An arginine-rich surface is an awkward thing to bind. Its charged groups are well solvated, so a partner must repay the cost of displacing water with well-placed salt bridges and hydrogen bonds, while finding what nonpolar surface it can between them. The site considered here, on a site-specific integrase from Pseudomonadota, poses this problem for a 94-residue helical minibinder. All structures and effects on binding described below are computed predictions, not experimental results.

Target sequence: MSRSEGRSEQQGNDPGQPHPPCADEESRLLAAVAPIGRRNPDMLPLVQLALQTAMRRGELLALERTNVDLDAQTAYLPTSKNGMPRMVPLSRVAVELLRAMPINTHERVFSISAPTLAAAFKRATQRALIPNLRFHDLRHTATSRMADKVPNLIELAAITGHQSLQMLKRYYHPNAKILAAKLG

Starting binder sequence: QEITEEEINKLDVDEKADLFLKLFKKVYGEDGLDEYLKGYDELDEAEDETDDPEELKKVREKYADYDVDNMTEEESKEKWKSRIKKLLEKLREQ

Predicted structure:
């Protein structure tokens, strides 16, 4: 069963209410991060990769080219202070995004800094007229999309790096009719 | 030649933040910079652990320095400018 999309009619114009982007808001966000003028060229691919991988902001910024295997379609995330290392699967879209990025000698995939990302993202959400959208909401959206394709909560936690399965249960909406069919 | 206050004032918020990080690294080293930047990661990880509005409010207050929504762009510019000036003073003392 699909996750509820009831937040789509609520455009997020209430300043105090966080929400994941709906399809319309996502389109406006992607347009707002496009590399026009003085905008940092890392913003568009970074937002796209966040939506494809559910990686945390710090994980995206620390991602090194040598840890990305485009043939295997994986990105290796080494141990953080409080986390275990994990292998993030890459969709075909994520692979093509990473393949299209400039070839350089920098070890990191993205050169933008964390405070610059925070400021640029806030300006982008203001331009897109979704000022309550936080960068972390991209992880929420990506996790929800993955849950539709990977209904095993243990596997989903292994992909997203969530420490608590309880927090992931909000993305799992079993459909009794579908489950009854499986039971025969 | 050291950047002047007039040149700092011309920088937008992104450019000020990047200058701060460069100076911070010169004063405190790579390890010090890594320690400072952990606050962004800690905010993200704490937001993963709850969807309760009251707990999220507490988390964002705890990490307010890392949460861009707690201040305006003009307040952010003043924050970075002040920090840049302090780091420039520390570098002159070295």
């Amino acid at each position: 069963m699909s996750r509820s999309e009831g937040r789509s009619e609520q455009q997020g114009n209430d300043p105090g209410q966080p929400h994941p982007p709906c399809a319309d808001e996502e389109s406006r966000l992607l347009a707002a991060v496009a590399p026009i003028g003085r905008r940092n060229p890392d913003m568009l691919p970074l937002v796209q990769l966040a939506l494809q991988t559910a990686m945390r902001r710090g994980e995206l910024l620390a991602l090194e080219r040598t840890n990305v295997d485009l043939d295997a379609q994986t990105a290796y995330l080494p141990t953080s202070k409080n986390g275990m290392p994990r292998m993030v699967p890459l969709s075909r879209v994520a692979v093509e995004l990473l393949r299209a990025m400039p070839i350089n000698t920098h070890e990191r995939v993205f050169s933008i800094s964390a405070p610059t990302l925070a400021a640029a993202f806030k300006r982008a959400t203001q331009r897109a007229l979704i000022p309550n959208l936080r960068f972390h909401d991209l992880r929420h959206t990506a996790t929800s999309r993955m849950a539709d394709k990977v209904p095993n909560l243990i596997e989903l936690a292994a992909i997203t790096g969530h420490q608590s399965l309880q927090m992931l249960k909000r993305y799992y909406h079993p459909n009794a009719k579908i489950l009854a069919a499986k039971l025969g | 030649q050291e950047i002047t206050e007039e040149e700092i004032n011309k920088l937008d918020v992104d450019e000020k933040a990047d200058l701060f990080l460069k100076l911070f690294k010169k004063v405190y080293g790579e390890d010090g910079l890594d320690e400072y930047l952990k606050g962004y990661d800690e905010l993200d990880e704490a937001e993963d652990e709850t969807d309760d509005p009251e707990e999220l409010k507490k988390v964002r207050e705890k990490y307010a320095d890392y949460d861009v929504d707690n201040m305006t762009e003009e307040e952010s510019k003043e924050k970075w400018k002040s920090r840049i000036k302090k780091l420039l003073e520390k570098l002159r003392e070295q």

In the starting model, binder helices 2 and 3 gather around a helical stretch of the target that includes Ala114, Pro115 and Thr116. Acidic residues in helix 3 and a later loop pair with the target's Arg56, Arg57, Arg134 and Arg139. Each mutant is made from the best design so far and compared with it. Mutated positions always belong to the binder.

## Mutant 1: positions 13 and 36

Val13→Ile and Tyr36→Lys are made together. Val13, in helix 2, only grazes the target's Ala119 and Arg123, while Tyr36, in helix 3, has no persistent target contact.

The pair is predicted to impair binding severely. Ile13 does pack against Ala119 and Arg123, and Lys36 stays clear of the target, but binder Asp18 loses its hydrogen bond to target Ser113. The contacts do not readily explain so large a penalty. Removing the tyrosine might disturb the binder's own packing, although neither mutation is tested alone.

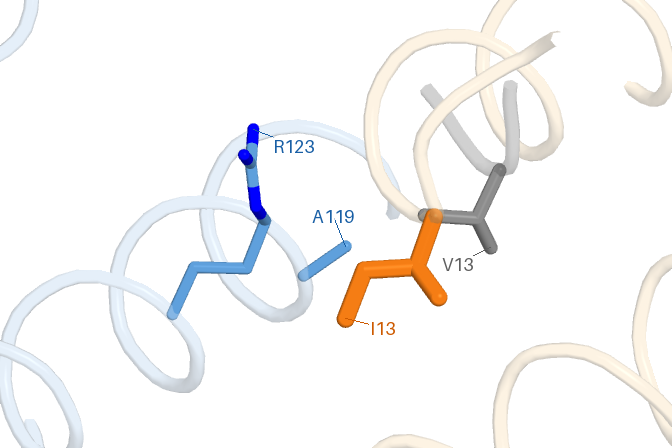
Val13→Ile beside target Ala119 and Arg123, with the old side chain in gray, the new one in orange and target residues in blue. Only one of the repeated predictions is pictured each time, with dashes for its possible hydrogen bonds; some don't hold up in repeat predictions, and the text doesn't count them.

## Mutant 2: position 20

Phe20→Trp enlarges an aromatic residue in helix 2 that makes no lasting contact with the target.

The calculation favors this mutant, which becomes the best design so far. Trp20 reaches target Pro115, and binder Leu37 now packs there too. A proline ring is a good nonpolar partner for an indole, so fuller burial of Pro115 is the likely benefit. Nearby, binder Val13 and Asp14 settle against target Arg123 and Ala120. The gain comes despite loss of the hydrogen bond from binder Asp18 to Ser113 and the salt bridge from binder Asp51 to Arg170.

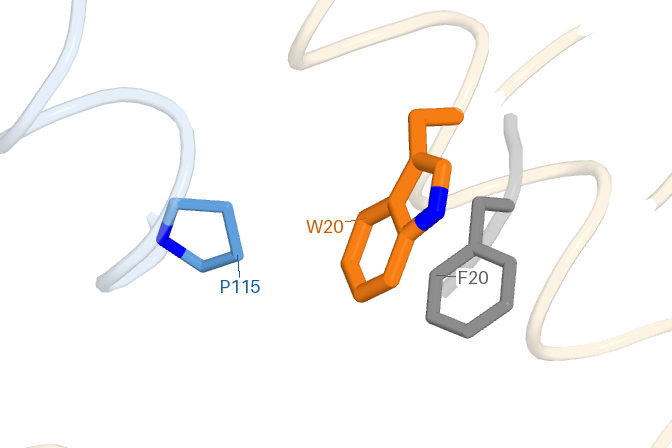
Phe20→Trp with target Pro115.

## Mutant 3: positions 12 and 17

Asp12→Glu lengthens a loop residue that rests on target Arg123. It is combined with Ala17→Thr in helix 2, where the alanine packs against target Pro115.

This mutant scores far below the Trp20 design. No reliable bound arrangement emerges, so new contacts cannot be described. A β-branched threonine may fit poorly in the space beside Pro115, and it also suits a helix less well than alanine, but a contribution from Glu12 cannot be excluded.

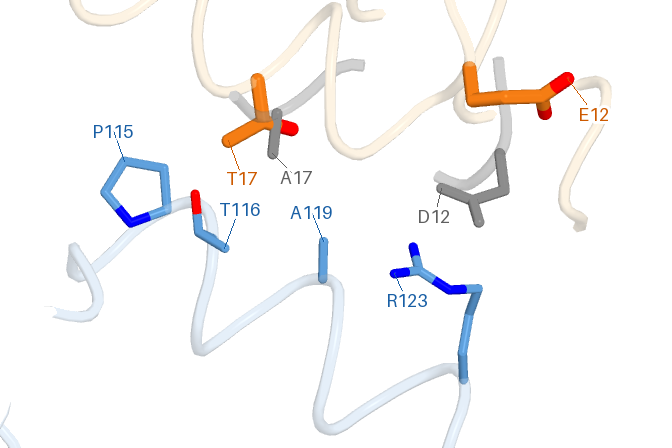
Asp12→Glu and Ala17→Thr with target Pro115, Thr116, Ala119 and Arg123.

## Mutant 4: positions 41 and 51

The mutations are Asp41→Phe in helix 3 and Asp51→Glu in the following loop. Asp41 lies at the fringe of target Gly58, and Asp51 packs on target Met167.

Predicted affinity is much lower. Phe41 merely brushes target Glu59 and Asn82, while Glu51 keeps the Met167 contact. Binder Asp44 and Glu49 gain hydrogen bonds to the target backbone, but binder Tyr40 comes off Pro115. A largely unburied phenylalanine and poorer cover of the proline could both matter; the two mutations cannot be separated.

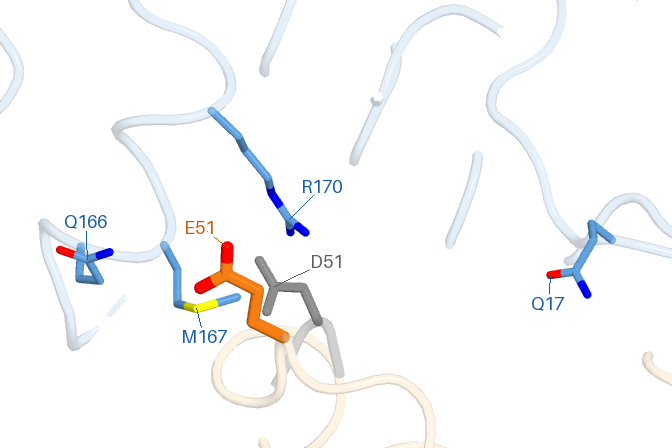
Asp51→Glu with nearby target residues, including Gln166, Met167 and Arg170.

## Mutant 5: position 48

Asp48→His alters a helix 3 residue that forms salt bridges with target Arg56 and Arg139, hydrogen-bonds to His136 and packs on His162.

The calculation strongly disfavors the change. His48 still packs among Arg56, His136 and Arg139 and hydrogen-bonds to Arg139, but its salt bridges are gone. A mostly neutral imidazole cannot offset two neighboring positive charges as a carboxylate does. Because this is a single mutation, it is good evidence that the pocket calls for a negative charge and that filling it is not enough.

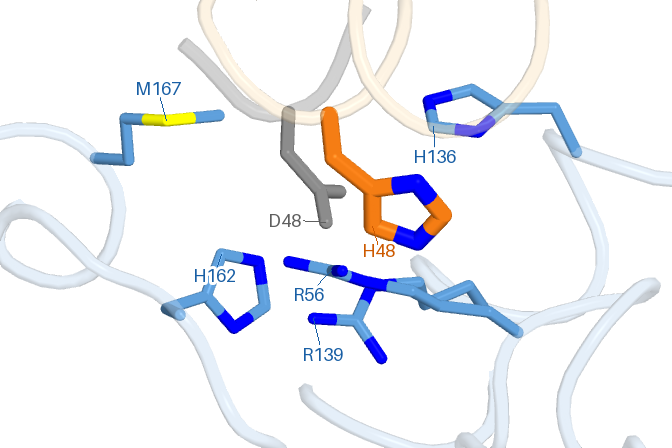
Asp48→His among target Arg56, His136, Arg139, His162 and Met167.

## Mutant 6: positions 15 and 67

Glu15→Lys and Asp67→Ala each replace a salt-bridging residue. Glu15, in helix 2, pairs with target Arg38, and Asp67, in a loop, pairs with target Arg134.

Binding is predicted to suffer greatly. Neither new residue holds a target contact, and binder Arg60 and Val68 lose their packing on Arg134 and Ala118. Removing two acids and adding a base probably makes the binder a poorer match for this positive surface, though the share due to each mutation is unknown.

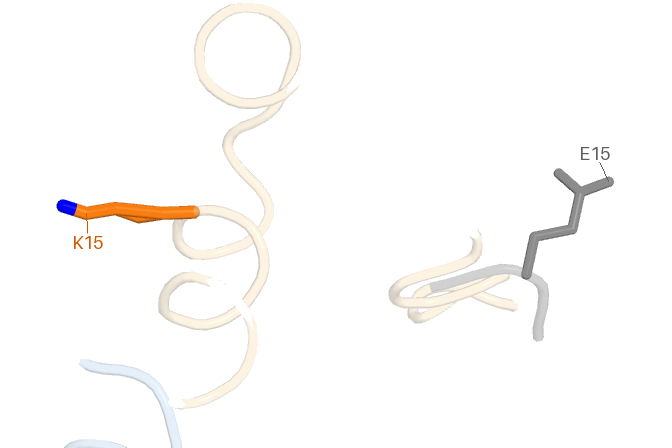
Glu15→Lys, with the earlier binder superimposed on the new pose and no target residue close enough to draw.

## Mutant 7: positions 43 and 50

Leu43→Glu in helix 3 accompanies Thr50→Met in the next loop. Both original residues are peripheral, with Leu43 just reaching target Arg57 and Thr50 just reaching Met167 and Arg170.

The mutant scores below the best design so far. Glu43 lies near Arg57 and Arg134 without forming a salt bridge, and Met50 remains marginal. Binder Tyr40 and Asp44 gain hydrogen bonds, but binder Ala17, Val68 and Asp69 lose contacts with Pro115, Ala118 and Lys122, respectively. The trade appears unfavorable, and an extra acid near arginines is evidently no guarantee of an ion pair.

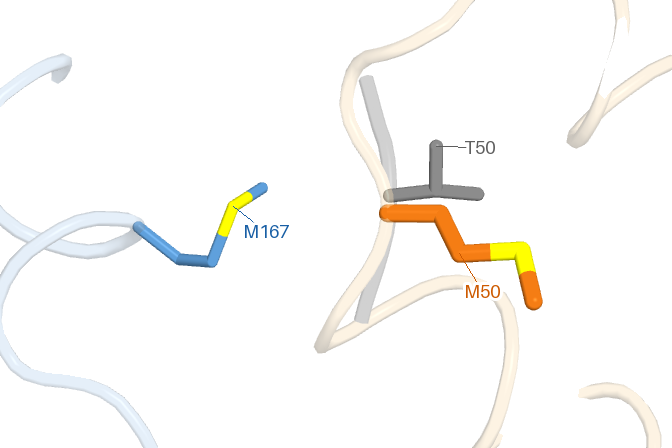
Thr50→Met beside target Met167.

## Mutant 8: positions 17 and 70

Ala17→Tyr places a large ring where a methyl group meets target Pro115. The accompanying Asn70→Gln lengthens a loop residue that hydrogen-bonds to target Arg134.

The result is a steep fall in predicted affinity. Tyr17 packs on Ser113 and Pro115, but the binder shifts, pulling its Val13 away from Ala119 and Arg123 and its Asp14 away from Ala120. Gln70 also fails to keep the hydrogen bond. Together with mutant 3, this suggests that position 17 has little spare room, although both tests include a second mutation.

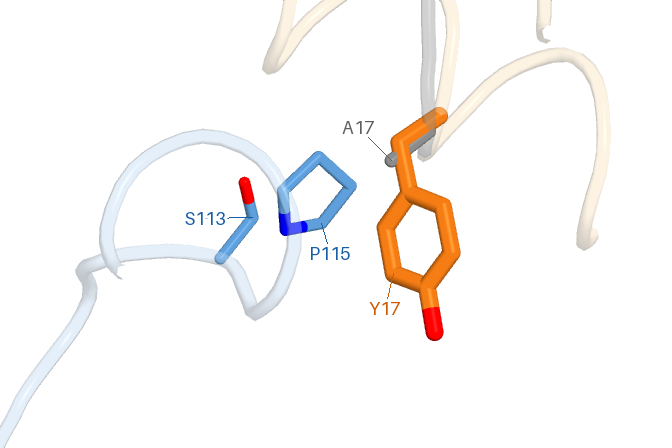
Ala17→Tyr with target Ser113 and Pro115, with the earlier binder superimposed on the new pose.

## Mutant 9: position 45

Glu45→Phe replaces a helix 3 acid that packs against target Arg56 without forming a salt bridge.

Predicted binding is essentially unchanged, and the mutation is not retained at this step. Phe45 keeps the Arg56 contact and extends to target Asn82 and Gly83, while binder Lys38 comes close to the similarly charged target Lys81. Added packing may be offset by less favorable electrostatics.

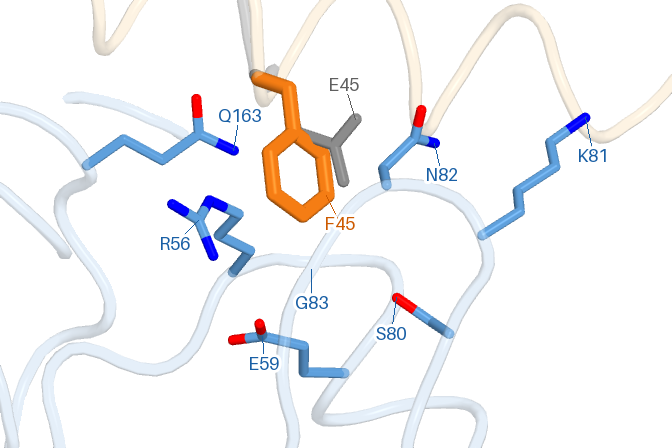
Glu45→Phe with surrounding target residues, including Arg56, Lys81, Asn82, Gly83 and Gln163.

## Mutant 10: position 50

Thr50→Val exchanges a hydroxyl for a methyl group at a loop position only lightly touching target Met167 and Arg170.

The two designs score about the same, so threonine stays. Valine has a similar shape and is just as peripheral, which suggests that the hydroxyl contributes little to this interface.

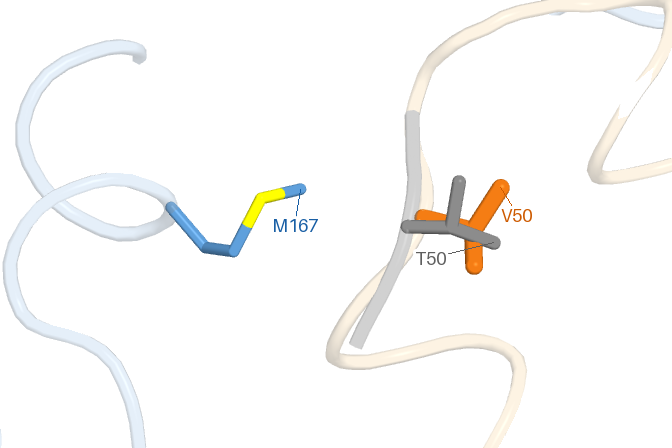
Thr50→Val beside target Met167.

## Mutant 11: positions 12 and 18

Asp12→Tyr and Asp18→Leu substitute larger, uncharged side chains for two acids. Asp12 rests on target Arg123, and Asp18, in helix 2, both packs on and hydrogen-bonds to target Thr116.

This combination is heavily disfavored by the calculation, which finds no dependable pose. A leucine side chain cannot accept a hydrogen bond from Thr116, so loss of that interaction is a plausible cause. The bulk of Tyr12 may also contribute.

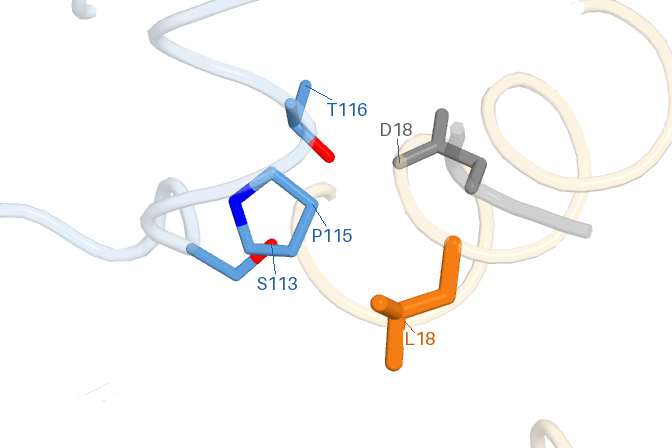
Asp18→Leu with target Ser113, Pro115 and Thr116.

## Mutant 12: position 85

Lys85→Glu reverses a charge in helix 5, at a position with no regular target contact.

The calculation shows no appreciable difference, and lysine is kept. Glu85 also stays away from the target. Making the binder more negative seems to achieve little when the new charge has no partner.

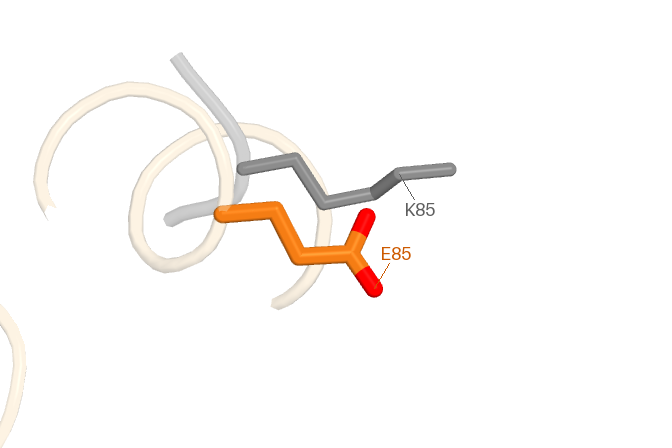
Lys85→Glu, with no target residue near enough to be shown.

## Mutant 13: positions 45 and 73

Glu45→Phe returns, now with Glu73→Leu in helix 5. Glu45 packs on target Arg56, and Glu73 on target Gln126.

The pair is predicted to improve binding, and both mutations join Trp20 in the best design so far. Phe45 covers Arg56, Asn82, Gly83 and Gln163, again with binder Lys38 near target Lys81. Leu73 keeps the Gln126 contact and adds Arg123, whose methylene groups offer a nonpolar surface despite the charged tip. Since Phe45 alone is neutral, the gain probably comes from Leu73, either by itself or in cooperation with Phe45.

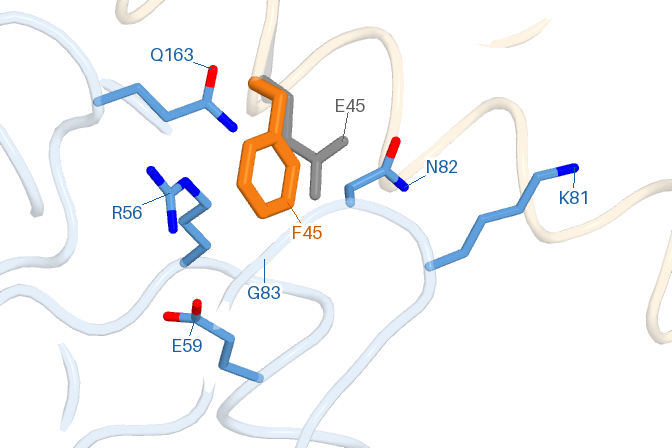
Glu45→Phe with nearby target residues, including Arg56, Asn82, Gly83 and Gln163.

## Mutant 14: positions 21 and 45

Leu21→Met and Phe45→Leu both preserve nonpolar character. Leu21, in helix 2, packs on target Pro115, while Phe45 spans Arg56, Asn82, Gly83 and Gln163.

Predicted affinity holds roughly level, and neither mutation is carried forward. Met21 touches Ser113 as well as Pro115. Leu45 reaches only Arg56 and Asn82, but binder Glu49 picks up Gln163 and the backbone of Ser164, and the approach of Lys38 to target Lys81 is relieved. Both positions appear tolerant, though opposing effects could be canceling.

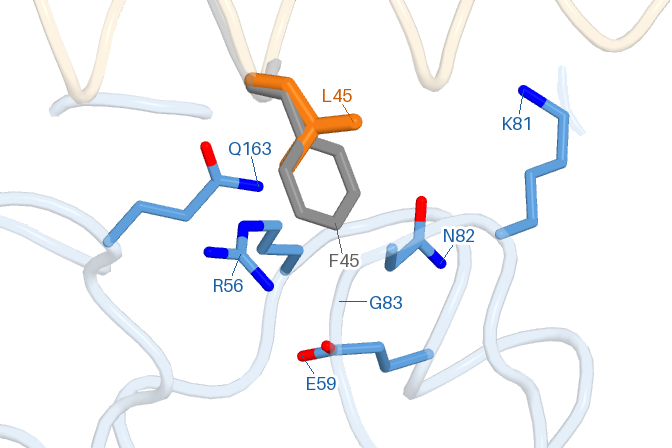
Phe45→Leu with surrounding target residues, including Arg56, Asn82, Gly83 and Gln163.

## Mutant 15: position 37

Leu37→Ala shortens a helix 3 side chain that packs on target Pro115.

The mutant scores far below its parent. The binder adopts a different pose, in which Ala37 lies against target Arg170. That one truncation causes such a rearrangement suggests that Leu37 helps seat the binder on Pro115, perhaps also by supporting the neighboring nonpolar side chains.

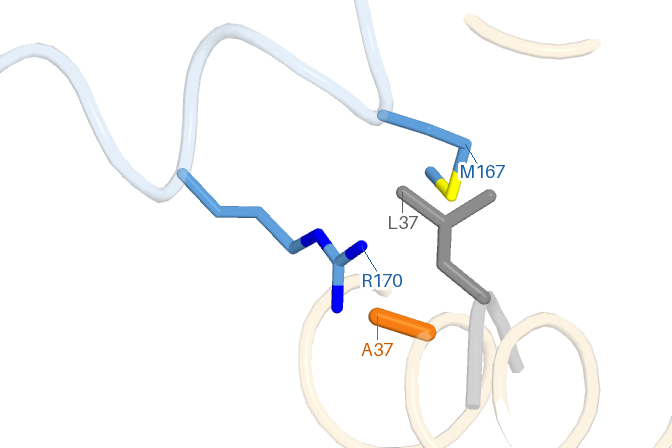
Leu37→Ala with target Met167 and Arg170, with the earlier binder superimposed on the new pose.

## Mutant 16: position 14

Asp14→Trp changes a helix 2 residue that now packs on target Ala119 and Ala120 and forms a salt bridge with Arg123.

A large loss of binding is predicted, and the binder cannot be placed with confidence. Although the neighboring alanines are nonpolar, their small size lets the two helices approach closely, probably leaving no room for an indole. The mutation also removes the charge that pairs with Arg123.

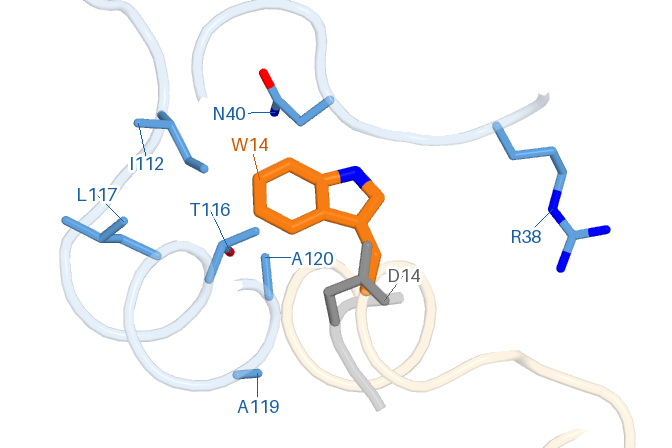
Asp14→Trp, laid onto the earlier design's pose, with nearby target residues including Thr116, Ala119 and Ala120.

## Mutant 17: position 12

Asp12→Met removes a loop carboxylate that, in the best design so far, forms salt bridges with target Arg38 and Arg123.

The mutant scores on a par with its parent, so aspartate remains. Met12 packs on both arginines, and binder Glu42 gains a salt bridge to target Lys81, which may compensate. Unlike position 48, this position does not seem to need its charge. Its tolerance also points toward Thr17 and Leu18 as the problems in mutants 3 and 11, without clearing Glu12 or Tyr12.

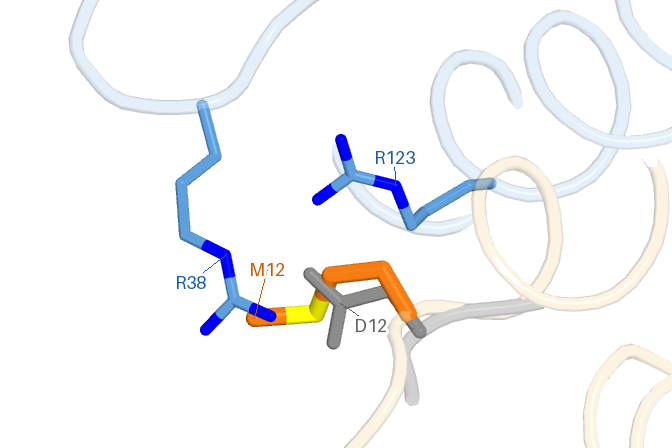
Asp12→Met with target Arg38 and Arg123.

## Mutant 18: positions 18 and 37

Asp18→Ser shortens the residue that hydrogen-bonds to target Thr116, and Leu37→Phe enlarges one that packs on target Pro115.

Predicted affinity is lower, and both mutations are set aside. Phe37 contacts Ala114 as well as Pro115, but Ser18 scarcely reaches Thr116, and binder Ala17 also loses its packing there. New hydrogen bonds from binder Glu49 and Asn70 do not make up the difference. A weakened hold on Thr116 would agree with mutant 11, although Phe37 may carry its own cost.

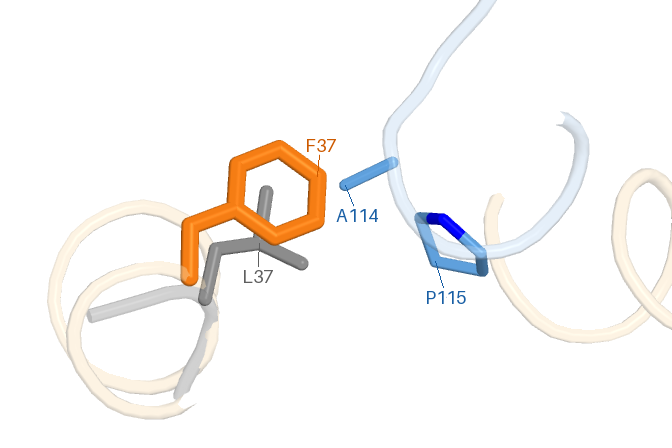
Leu37→Phe with target Ala114 and Pro115.

## The resulting design

The best design overall is mutant 13, carrying Phe20→Trp, Glu45→Phe and Glu73→Leu. It scores far above the starting binder, and its interface is predicted with confidence.

Final binder sequence: QEITEEEINKLDVDEKADLWLKLFKKVYGEDGLDEYLKGYDELDFAEDETDDPEELKKVREKYADYDVDNMTLEESKEKWKSRIKKLLEKLREQ

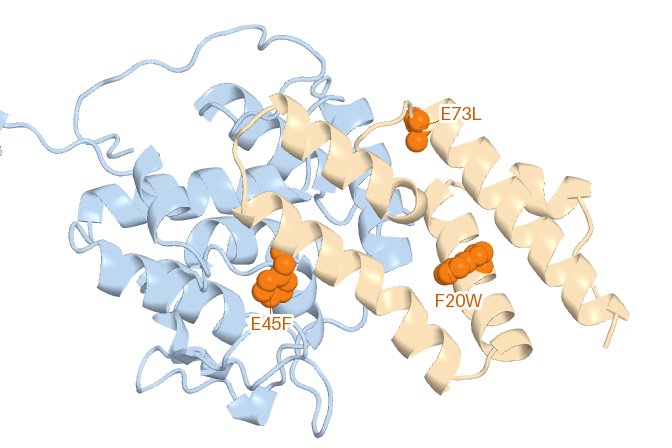
The final complex, with the target in pale blue, the binder in pale orange and the side chains that differ from the start as orange spheres.

## What this target asks of a binder

The predictions favor a closely fitted nonpolar cluster around target Pro115, supplied by binder Ala17, Trp20, Leu21, Leu37, Tyr40 and Trp80. Tryptophan at position 20 and a substantial side chain at 37 have the most direct support, while position 17 appears best kept small. Leucine at 73, tested alongside Phe45, is favored against target Arg123 and Gln126.

Around this cluster, the predictions favor carboxylates with specific partners. The clearest cases are binder Asp48, between target Arg56 and Arg139, and the compact Asp14 beside Arg123. Paired mutations also support keeping Asp18 at Thr116, and Glu15 and Asp67 at Arg38 and Arg134. Binder Asp44 and Glu47 pair with Arg57 and Arg134 in the model but remain untested. Positions 12, 21, 45, 50 and 85 accept at least some substitutions with little predicted effect.

The changes to avoid, according to the calculations, are crowding positions 14 and 17, trimming Leu37 and neutralizing Asp48. Extra charge or nonpolar bulk brings no predicted benefit where it finds nothing on the target to pair with or pack against.